The target is an RNase H-like domain-containing protein of the reverse transcriptase/retrotransposon family, from Phytophthora rubi: MIWKGQENLDLRWIRAHKSFAKLKQKVAPTPILRHFQPELQPMVVVYANDWAISAALMQEHDAVFHPVMFASRTLKSNELNYGIVEKEVLALLQVLDLGHNLLVGREIKVLARYSTLAW

The starting binder is a nanobody: EVQLVESGGGLVQPGGSLRLSCAASGRTSGIVRMGWFRQAPGKGRELVASIVWNSGNTYYPDSVEGRFTISRDNAKRMVYLQMNSLRAEDTAVYYCAAIALGYDGYFKDYWGQGTQVTVSS

Co-folded model of the target and the binder:
Amino acid sequence: MIWKGQENLDLRWIRAHKSFAKLKQKVAPTPILRHFQPELQPMVVVYANDWAISAALMQEHDAVFHPVMFASRTLKSNELNYGIVEKEVLALLQVLDLGHNLLVGREIKVLARYSTLAW
Amino acid sequence: EVQLVESGGGLVQPGGSLRLSCAASGRTSGIVRMGWFRQAPGKGRELVASIVWNSGNTYYPDSVEGRFTISRDNAKRMVYLQMNSLRAEDTAVYYCAAIALGYDGYFKDYWGQGTQVTVSS
């Protein structure tokens, strides 16, 4: 699904926390995605390389992170020359768009390798 | 770790067909996207097809659309590239690639060793 655009995206409802070096919890080995739990803080891991953007929405259950949603798309032609930080932002915006109804108004932890997203 | 092994390359005449296979092994549960790349001598690596692992949604650049088809078999952890109407400019080493979420919470890229496709008269 192609992301529709960002003209009316209100970033004030999103709080991002960069945590690059400190993730000690393990991701569950199961292939089954869990249902979103409104009482649990969402965490988004973003990833970009030279051909695709990808993201995982996760929540912690009993000290283990479980994926709730994956998003991935191939970069558009005009995006191929973006810097890695810009591509990571695209990955974040993709998952925020796809999960908007789950994530609006929530504090979201964001894990990114290269981005220094400050609020 | 994910390991990727390509097979099916070889010599073929212009207009011919080949089917490439990519076997994924190891910790494959986190794979979100797979793709095929090619690299001709002296040129950069070029994406020729990709597929979203769960949905099966595909992407092709214009240079191969209509001639190449990517598919996957989730149960066998296989990805295929059917190449039809091959041309001399399709000569390259073809690589399988995967993007996967690891148990440590980080995505990583994985690459196979490549398989040679040569199209010549």

The site combines target strands, bearing Val45, Tyr47, Phe70 and Ser72 to Thr74, with loops bearing Val27, Asn49 and Trp51. Numbering is sequential along each chain; binder residues are spelled out, and target residues take three-letter names. Every structure and outcome here is computed, not measured. Each variant is built on and compared with the reference, the best design so far.

The first variant changes aspartate 104 to phenylalanine and tyrosine 106 to phenylalanine, both in CDR3. The aspartate grazes the target's Leu23 and Gln25; the tyrosine lies against Leu111 and hydrogen-bonds to the Phe20 backbone. Predicted engagement wanes sharply. The new rings meet Lys24, and Phe20 and Leu111, respectively. The Phe20 hydrogen bond goes, as does a backbone bond from tyrosine 103 to Val27, suggesting a displaced loop.

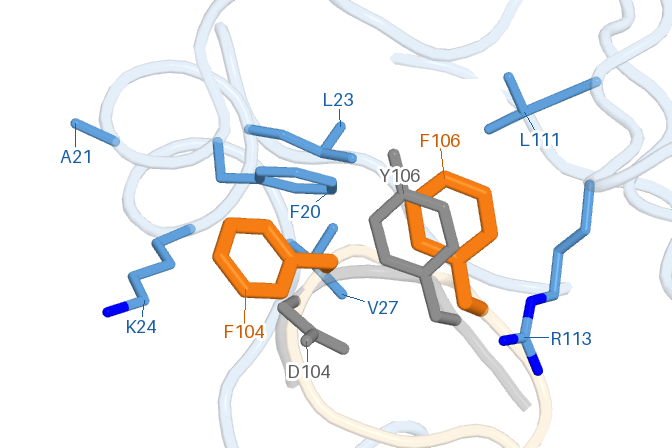
Phenylalanines 104 and 106 near Phe20, Lys24 and Leu111, with old side chains gray, new ones orange and target residues blue. Here and below, any dashes link polar atoms that lie close in one sampled model; the text goes by what most predictions agree on, which may be fewer bonds.

Next comes aspartate 109 to glutamate, at a CDR3 position that contacts and hydrogen-bonds to Tyr47 and Asn49. Modelled binding appears diminished. Glutamate bonds to Asn49 and Trp51 but leaves Tyr47, so the extra methylene probably overshoots.

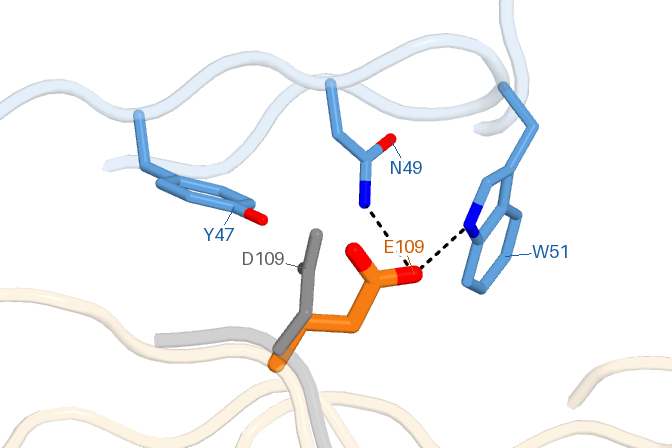
Aspartate 109 to glutamate, with Tyr47, Asn49 and Trp51.

Aspartate 104 to leucine alters only the light contact with Leu23 and Gln25. The prediction places it far below the reference. No reliable pose emerges. Both hydrophobic replacements here fare badly, perhaps because aspartate supports the loop's shape or favors solvent.

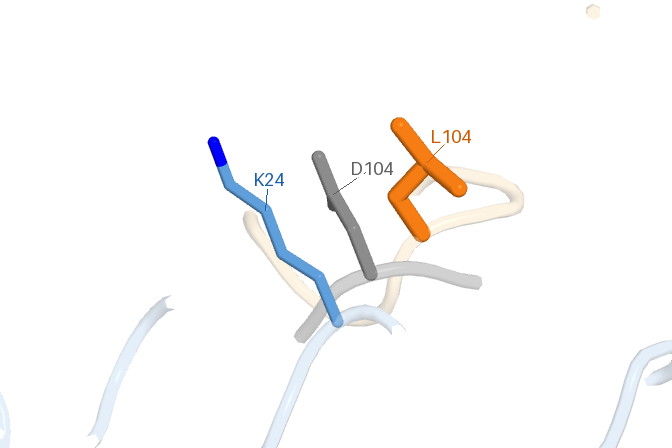
Aspartate 104 to leucine, with Lys24.

One variant combines glycine 35 to asparagine (CDR1), serine 50 to aspartate (CDR2) and tyrosine 103 to valine (CDR3). The glycine brushes Trp51, the serine hydrogen-bonds to Thr74, and the tyrosine rests on Pro29 while its backbone pairs with Val27. The predicted bond with the target is weaker. Asparagine meets Trp51 and both hydrogen bonds survive, but the Pro29 contact goes and arginine 33 shifts its bonding. No single cause stands out.

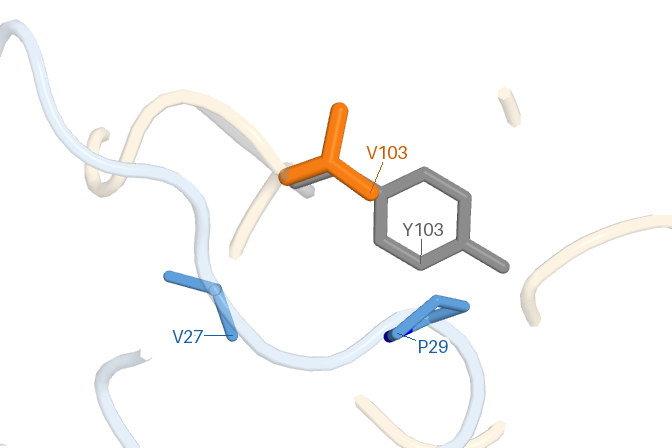
Tyrosine 103 to valine, with Val27 and Pro29.

Serine 50 to arginine, tyrosine 106 to leucine and phenylalanine 107 to glutamine come together. Besides the residues bonded to Thr74 and Phe20, this replaces a CDR3 ring seated on Val45, Tyr47, Ser54, Ala55 and Ala56. Computed engagement falls steeply, leaving no dependable pose. A polar amide may suit that largely nonpolar patch poorly, though the other replacements could also be responsible.

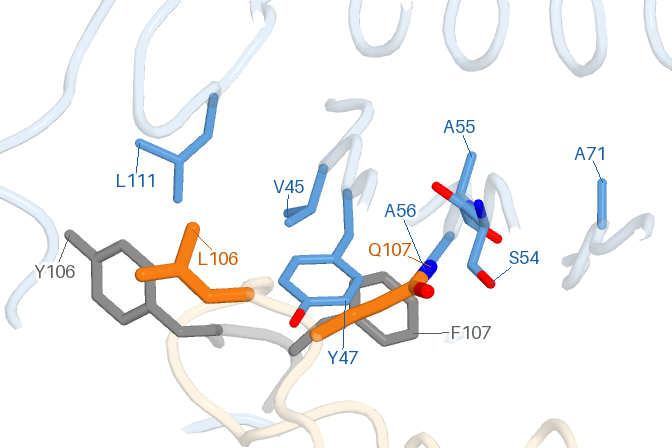
Leucine 106 and glutamine 107, overlaid on the earlier pose near Val45, Tyr47 and Leu111.

Phenylalanine 107 to tyrosine adds just a hydroxyl to the ring on that patch. Predicted binding appears greatly diminished, and the complex cannot be placed with confidence. The patch probably lacks room or a partner for a buried hydroxyl.

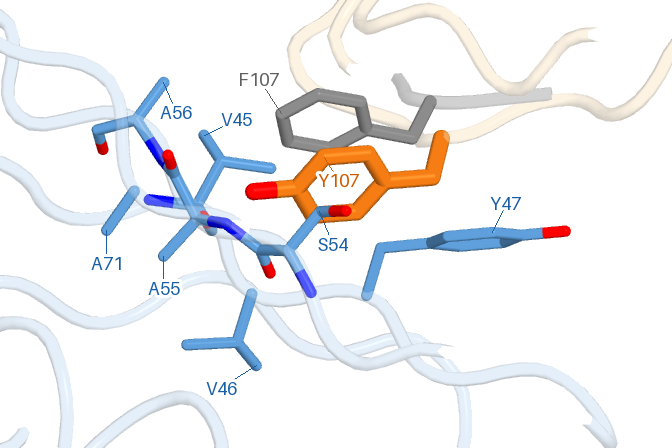
Tyrosine 107, overlaid on the earlier pose near Val45, Tyr47 and Ala56.

The next variant has asparagine 54 to serine (CDR2), with tyrosine 106 to phenylalanine and lysine 108 to glutamate (CDR3). The asparagine skims Phe70, the tyrosine holds Phe20 and Leu111, and the lysine skims Tyr47. It is predicted to fall below the reference. Serine makes no lasting contact, phenylalanine trades its hydrogen bond for wider packing, and glutamate forms a salt bridge with Arg113. These contacts do not explain the decline.

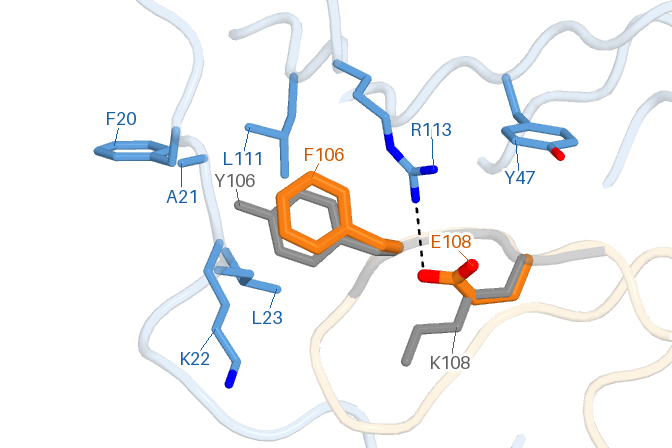
Phenylalanine 106 and glutamate 108, with Phe20, Leu111 and Arg113.

Glycine 105 to alanine is paired with tyrosine 106 to glutamine. The glycine lightly touches Val27, Val45 and Leu111, next to the tyrosine's contacts with Phe20 and Leu111. The modelled bond is stronger, and this variant becomes the reference. Alanine rests against Gln25, while glutamine has no persistent partner. The tyrosine's contacts thus seem dispensable; alanine may stiffen the loop, but neither replacement is tested alone.

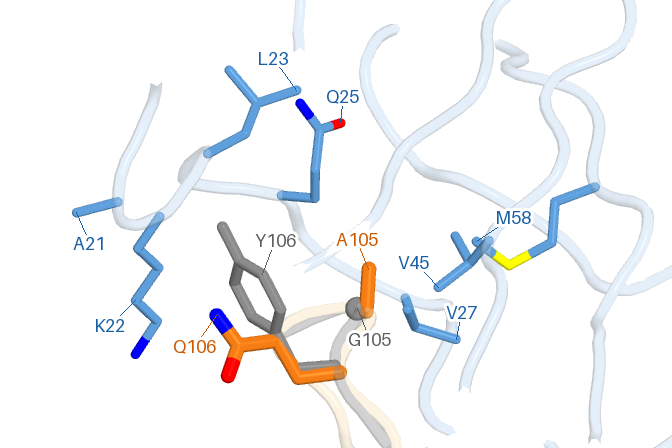
Alanine 105 and glutamine 106, with Gln25, Val27 and Val45.

Valine 32 to methionine lengthens a CDR1 side chain lying on Phe70. Predicted engagement wanes markedly. Methionine also reaches Ala71, but arginine 33 and serine 50 both lose their hydrogen bonds to Thr74. The added length may wedge the surfaces apart.

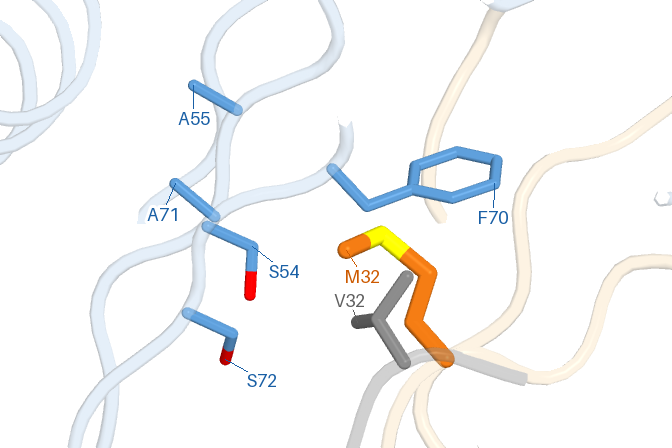
Valine 32 to methionine, with Phe70, Ala71 and Ser72.

In CDR2, serine 50 to glycine accompanies tyrosine 59 to threonine. The serine now touches Trp51 as well as bonding to Thr74, against which the tyrosine lies. Computed binding appears much diminished. Threonine hydrogen-bonds to Thr74, but glycine loses contact and arginine 33 gives up its bonds to Ser72, suggesting that the surrounding polar network loosens.

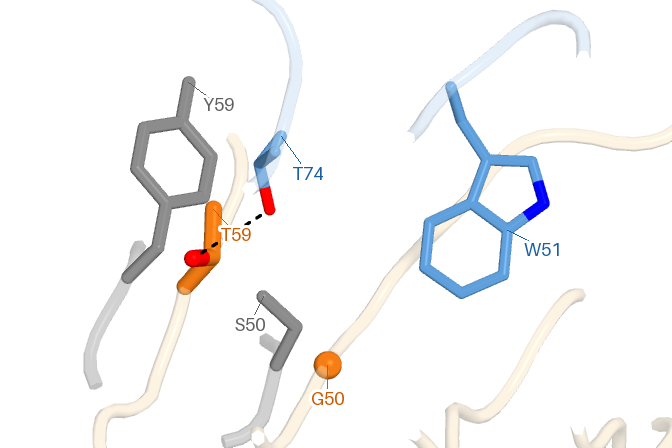
Glycine 50 and threonine 59, with Trp51 and Thr74.

Serine 50 to leucine changes that neighbor of Trp51 and Thr74 alone. Modelling puts it far below the reference, without a trustworthy pose. Leucine cannot supply the hydrogen bond and is probably too bulky.

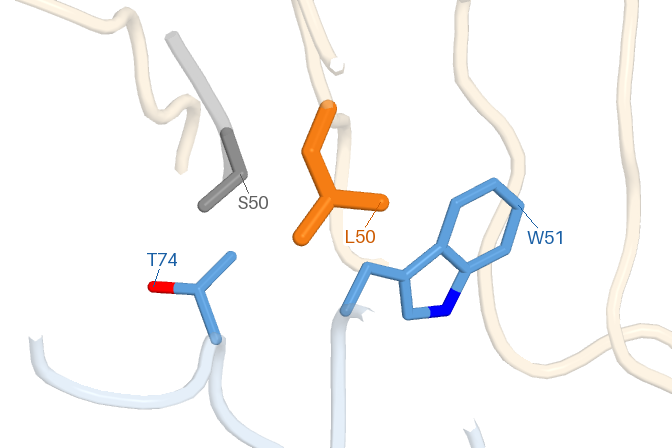
Serine 50 to leucine, with Trp51 and Thr74.

Serine 29 to asparagine, in CDR1, comes with tyrosine 59 to phenylalanine. The old residues contact Pro31 and Thr74, respectively. The predicted bond is about as strong as in the reference, which is retained. Both contacts persist, and asparagine adds a hydrogen bond to the Pro29 backbone. The tyrosine hydroxyl appears to matter little.

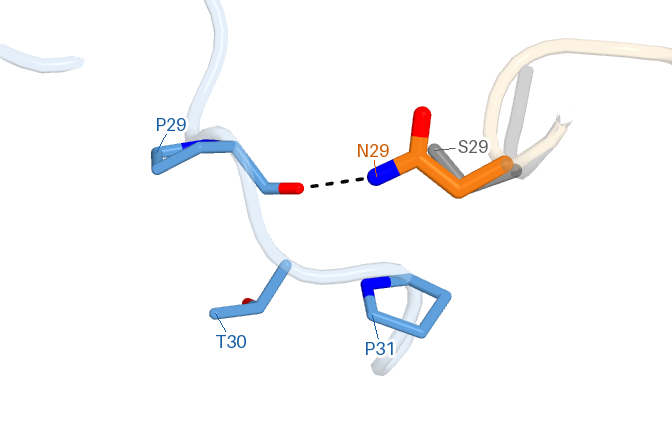
Serine 29 to asparagine, with Pro29, Thr30 and Pro31.

Three CDR3 replacements follow: alanine 97 to valine, tyrosine 103 to glycine and lysine 108 to glutamine. Alanine grazes Trp51, tyrosine engages Val27 and Pro29, and lysine grazes Tyr47. Predicted engagement intensifies, and all three are carried forward. Valine packs against Trp51, glycine keeps the Val27 backbone pairing, and glutamine stays marginal. New hydrogen bonds join arginine 27 to the Val27 backbone and the phenylalanine 107 backbone to Arg113. Fuller packing on Trp51 may help, but the credit cannot be divided.

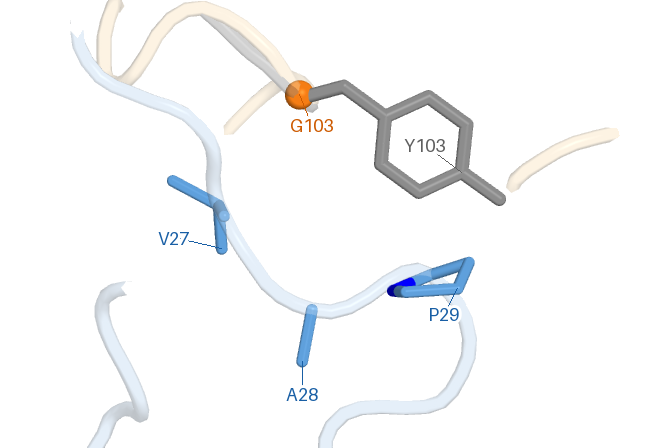
Tyrosine 103 to glycine, with Val27, Ala28 and Pro29.

Arginine 33 to glutamate reverses a CDR1 charge that lies against Trp51, Ser72 and Arg73 and hydrogen-bonds to Ser72 and Thr74. Modelled binding appears enhanced, giving a new reference. Glutamate bonds to both hydroxyls and to the backbone of Arg73 and Thr74, while valines 32 and 52 settle against Ser72. A shorter acceptor probably suits these donors, and it avoids a like charge beside Arg73.

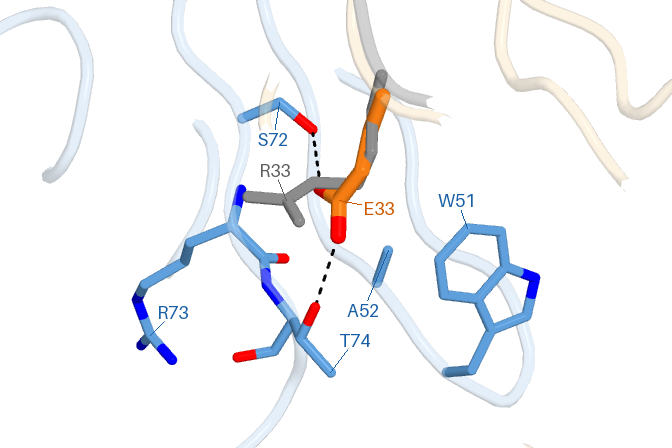
Arginine 33 to glutamate, with Trp51, Ser72, Arg73 and Thr74.

Serine 50 to glutamine enlarges the neighboring partner of Thr74. The prediction ranks it below the reference. Glutamine keeps that hydrogen bond and touches Trp51, but glutamate 33 loses its bonds to the target backbone, apparently crowded out.

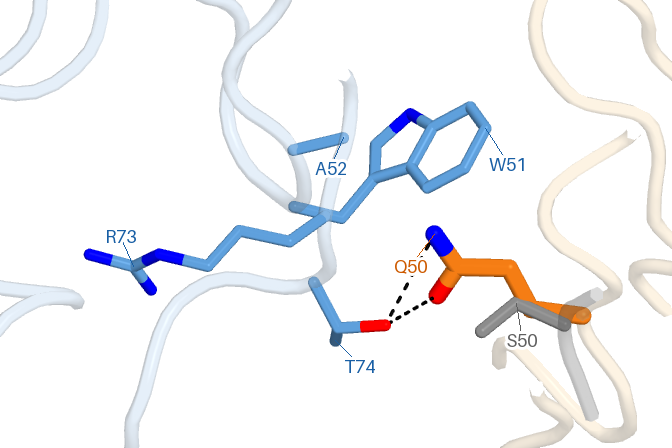
Serine 50 to glutamine, with Trp51, Arg73 and Thr74.

Phenylalanine 107 to isoleucine puts a branched chain on the patch around Val45 and Tyr47. The computed bond is about equally strong, and the reference stands. Isoleucine covers the patch except Ala56, although aspartate 109 loses its hydrogen bonds. Nonpolar character seems to matter more here than aromaticity.

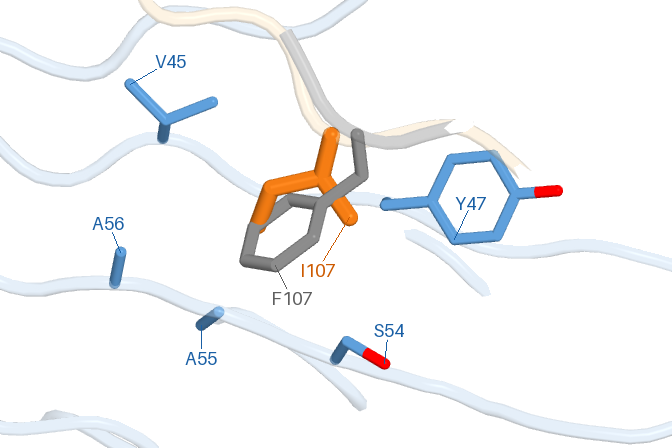
Phenylalanine 107 to isoleucine, with Val45, Tyr47 and Ala56.

Valine 32 to proline is combined with glycine 102 to aspartate, in CDR3. The valine contacts Phe70 and Ser72, and the glycine brushes Val27. Predicted engagement persists essentially unchanged, so neither is adopted. Proline keeps only Phe70, and aspartate remains peripheral. Unlike methionine, proline may be compact enough to fit.

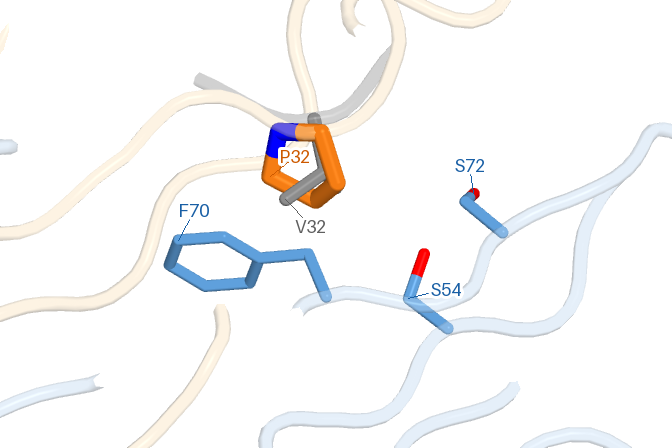
Valine 32 to proline, with Phe70 and Ser72.

Another variant pairs serine 29 to aspartate with valine 52 to lysine (CDR2). The serine now bonds to the Pro29 backbone and touches Pro31; the valine touches Ser72. Modelled binding appears diminished. Aspartate loses the hydrogen bond, plausibly because it cannot donate to a carbonyl, and lysine brings positive charge against Arg73. Either could be responsible.

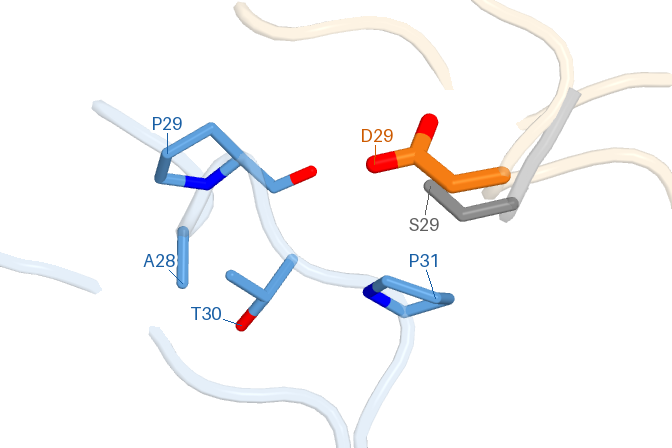
Serine 29 to aspartate, with Pro29, Thr30 and Pro31.

The best design is therefore the one completed by glutamate 33, which also carries valine 97, glycine 103, alanine 105, glutamine 106 and glutamine 108. It is predicted to bind far better than the start, with a confidently modelled interface.

Its sequence is: EVQLVESGGGLVQPGGSLRLSCAASGRTSGIVEMGWFRQAPGKGRELVASIVWNSGNTYYPDSVEGRFTISRDNAKRMVYLQMNSLRAEDTAVYYCVAIALGGDAQFQDYWGQGTQVTVSS

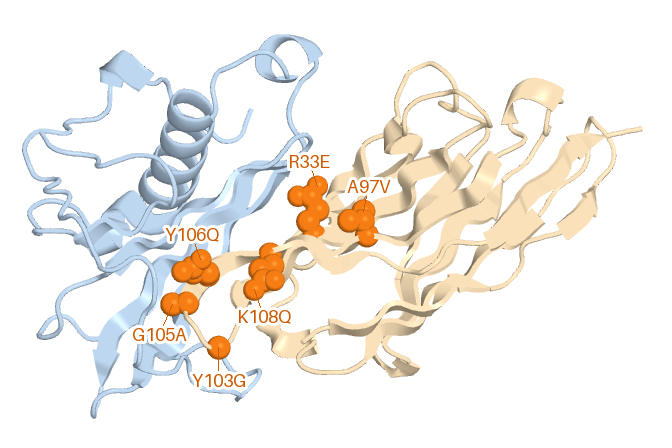
The final complex, with the target pale blue, the binder pale orange and the changed side chains as orange spheres.

For this target, the predictions favor a polar network on Ser72 to Thr74, made by glutamate at binder position 33 and a small serine at 50. They favor hydrophobic cover for Trp51, from framework phenylalanine 37 and leucine 47 with valine 97 and isoleucine 99, and a compact residue at 32 against Phe70. Position 107 needs a nonpolar side chain on Val45 and Tyr47, while aspartate at 109 suits Tyr47 and Asn49. Position 103 pairs with Val27 through its backbone, and neither it nor 106 needs a ring. The models disfavor bulk at 50, a long side chain at 32 or 109, a hydroxyl on the ring at 107, hydrophobic residues at 104 and, more tentatively, positive charge near Arg73.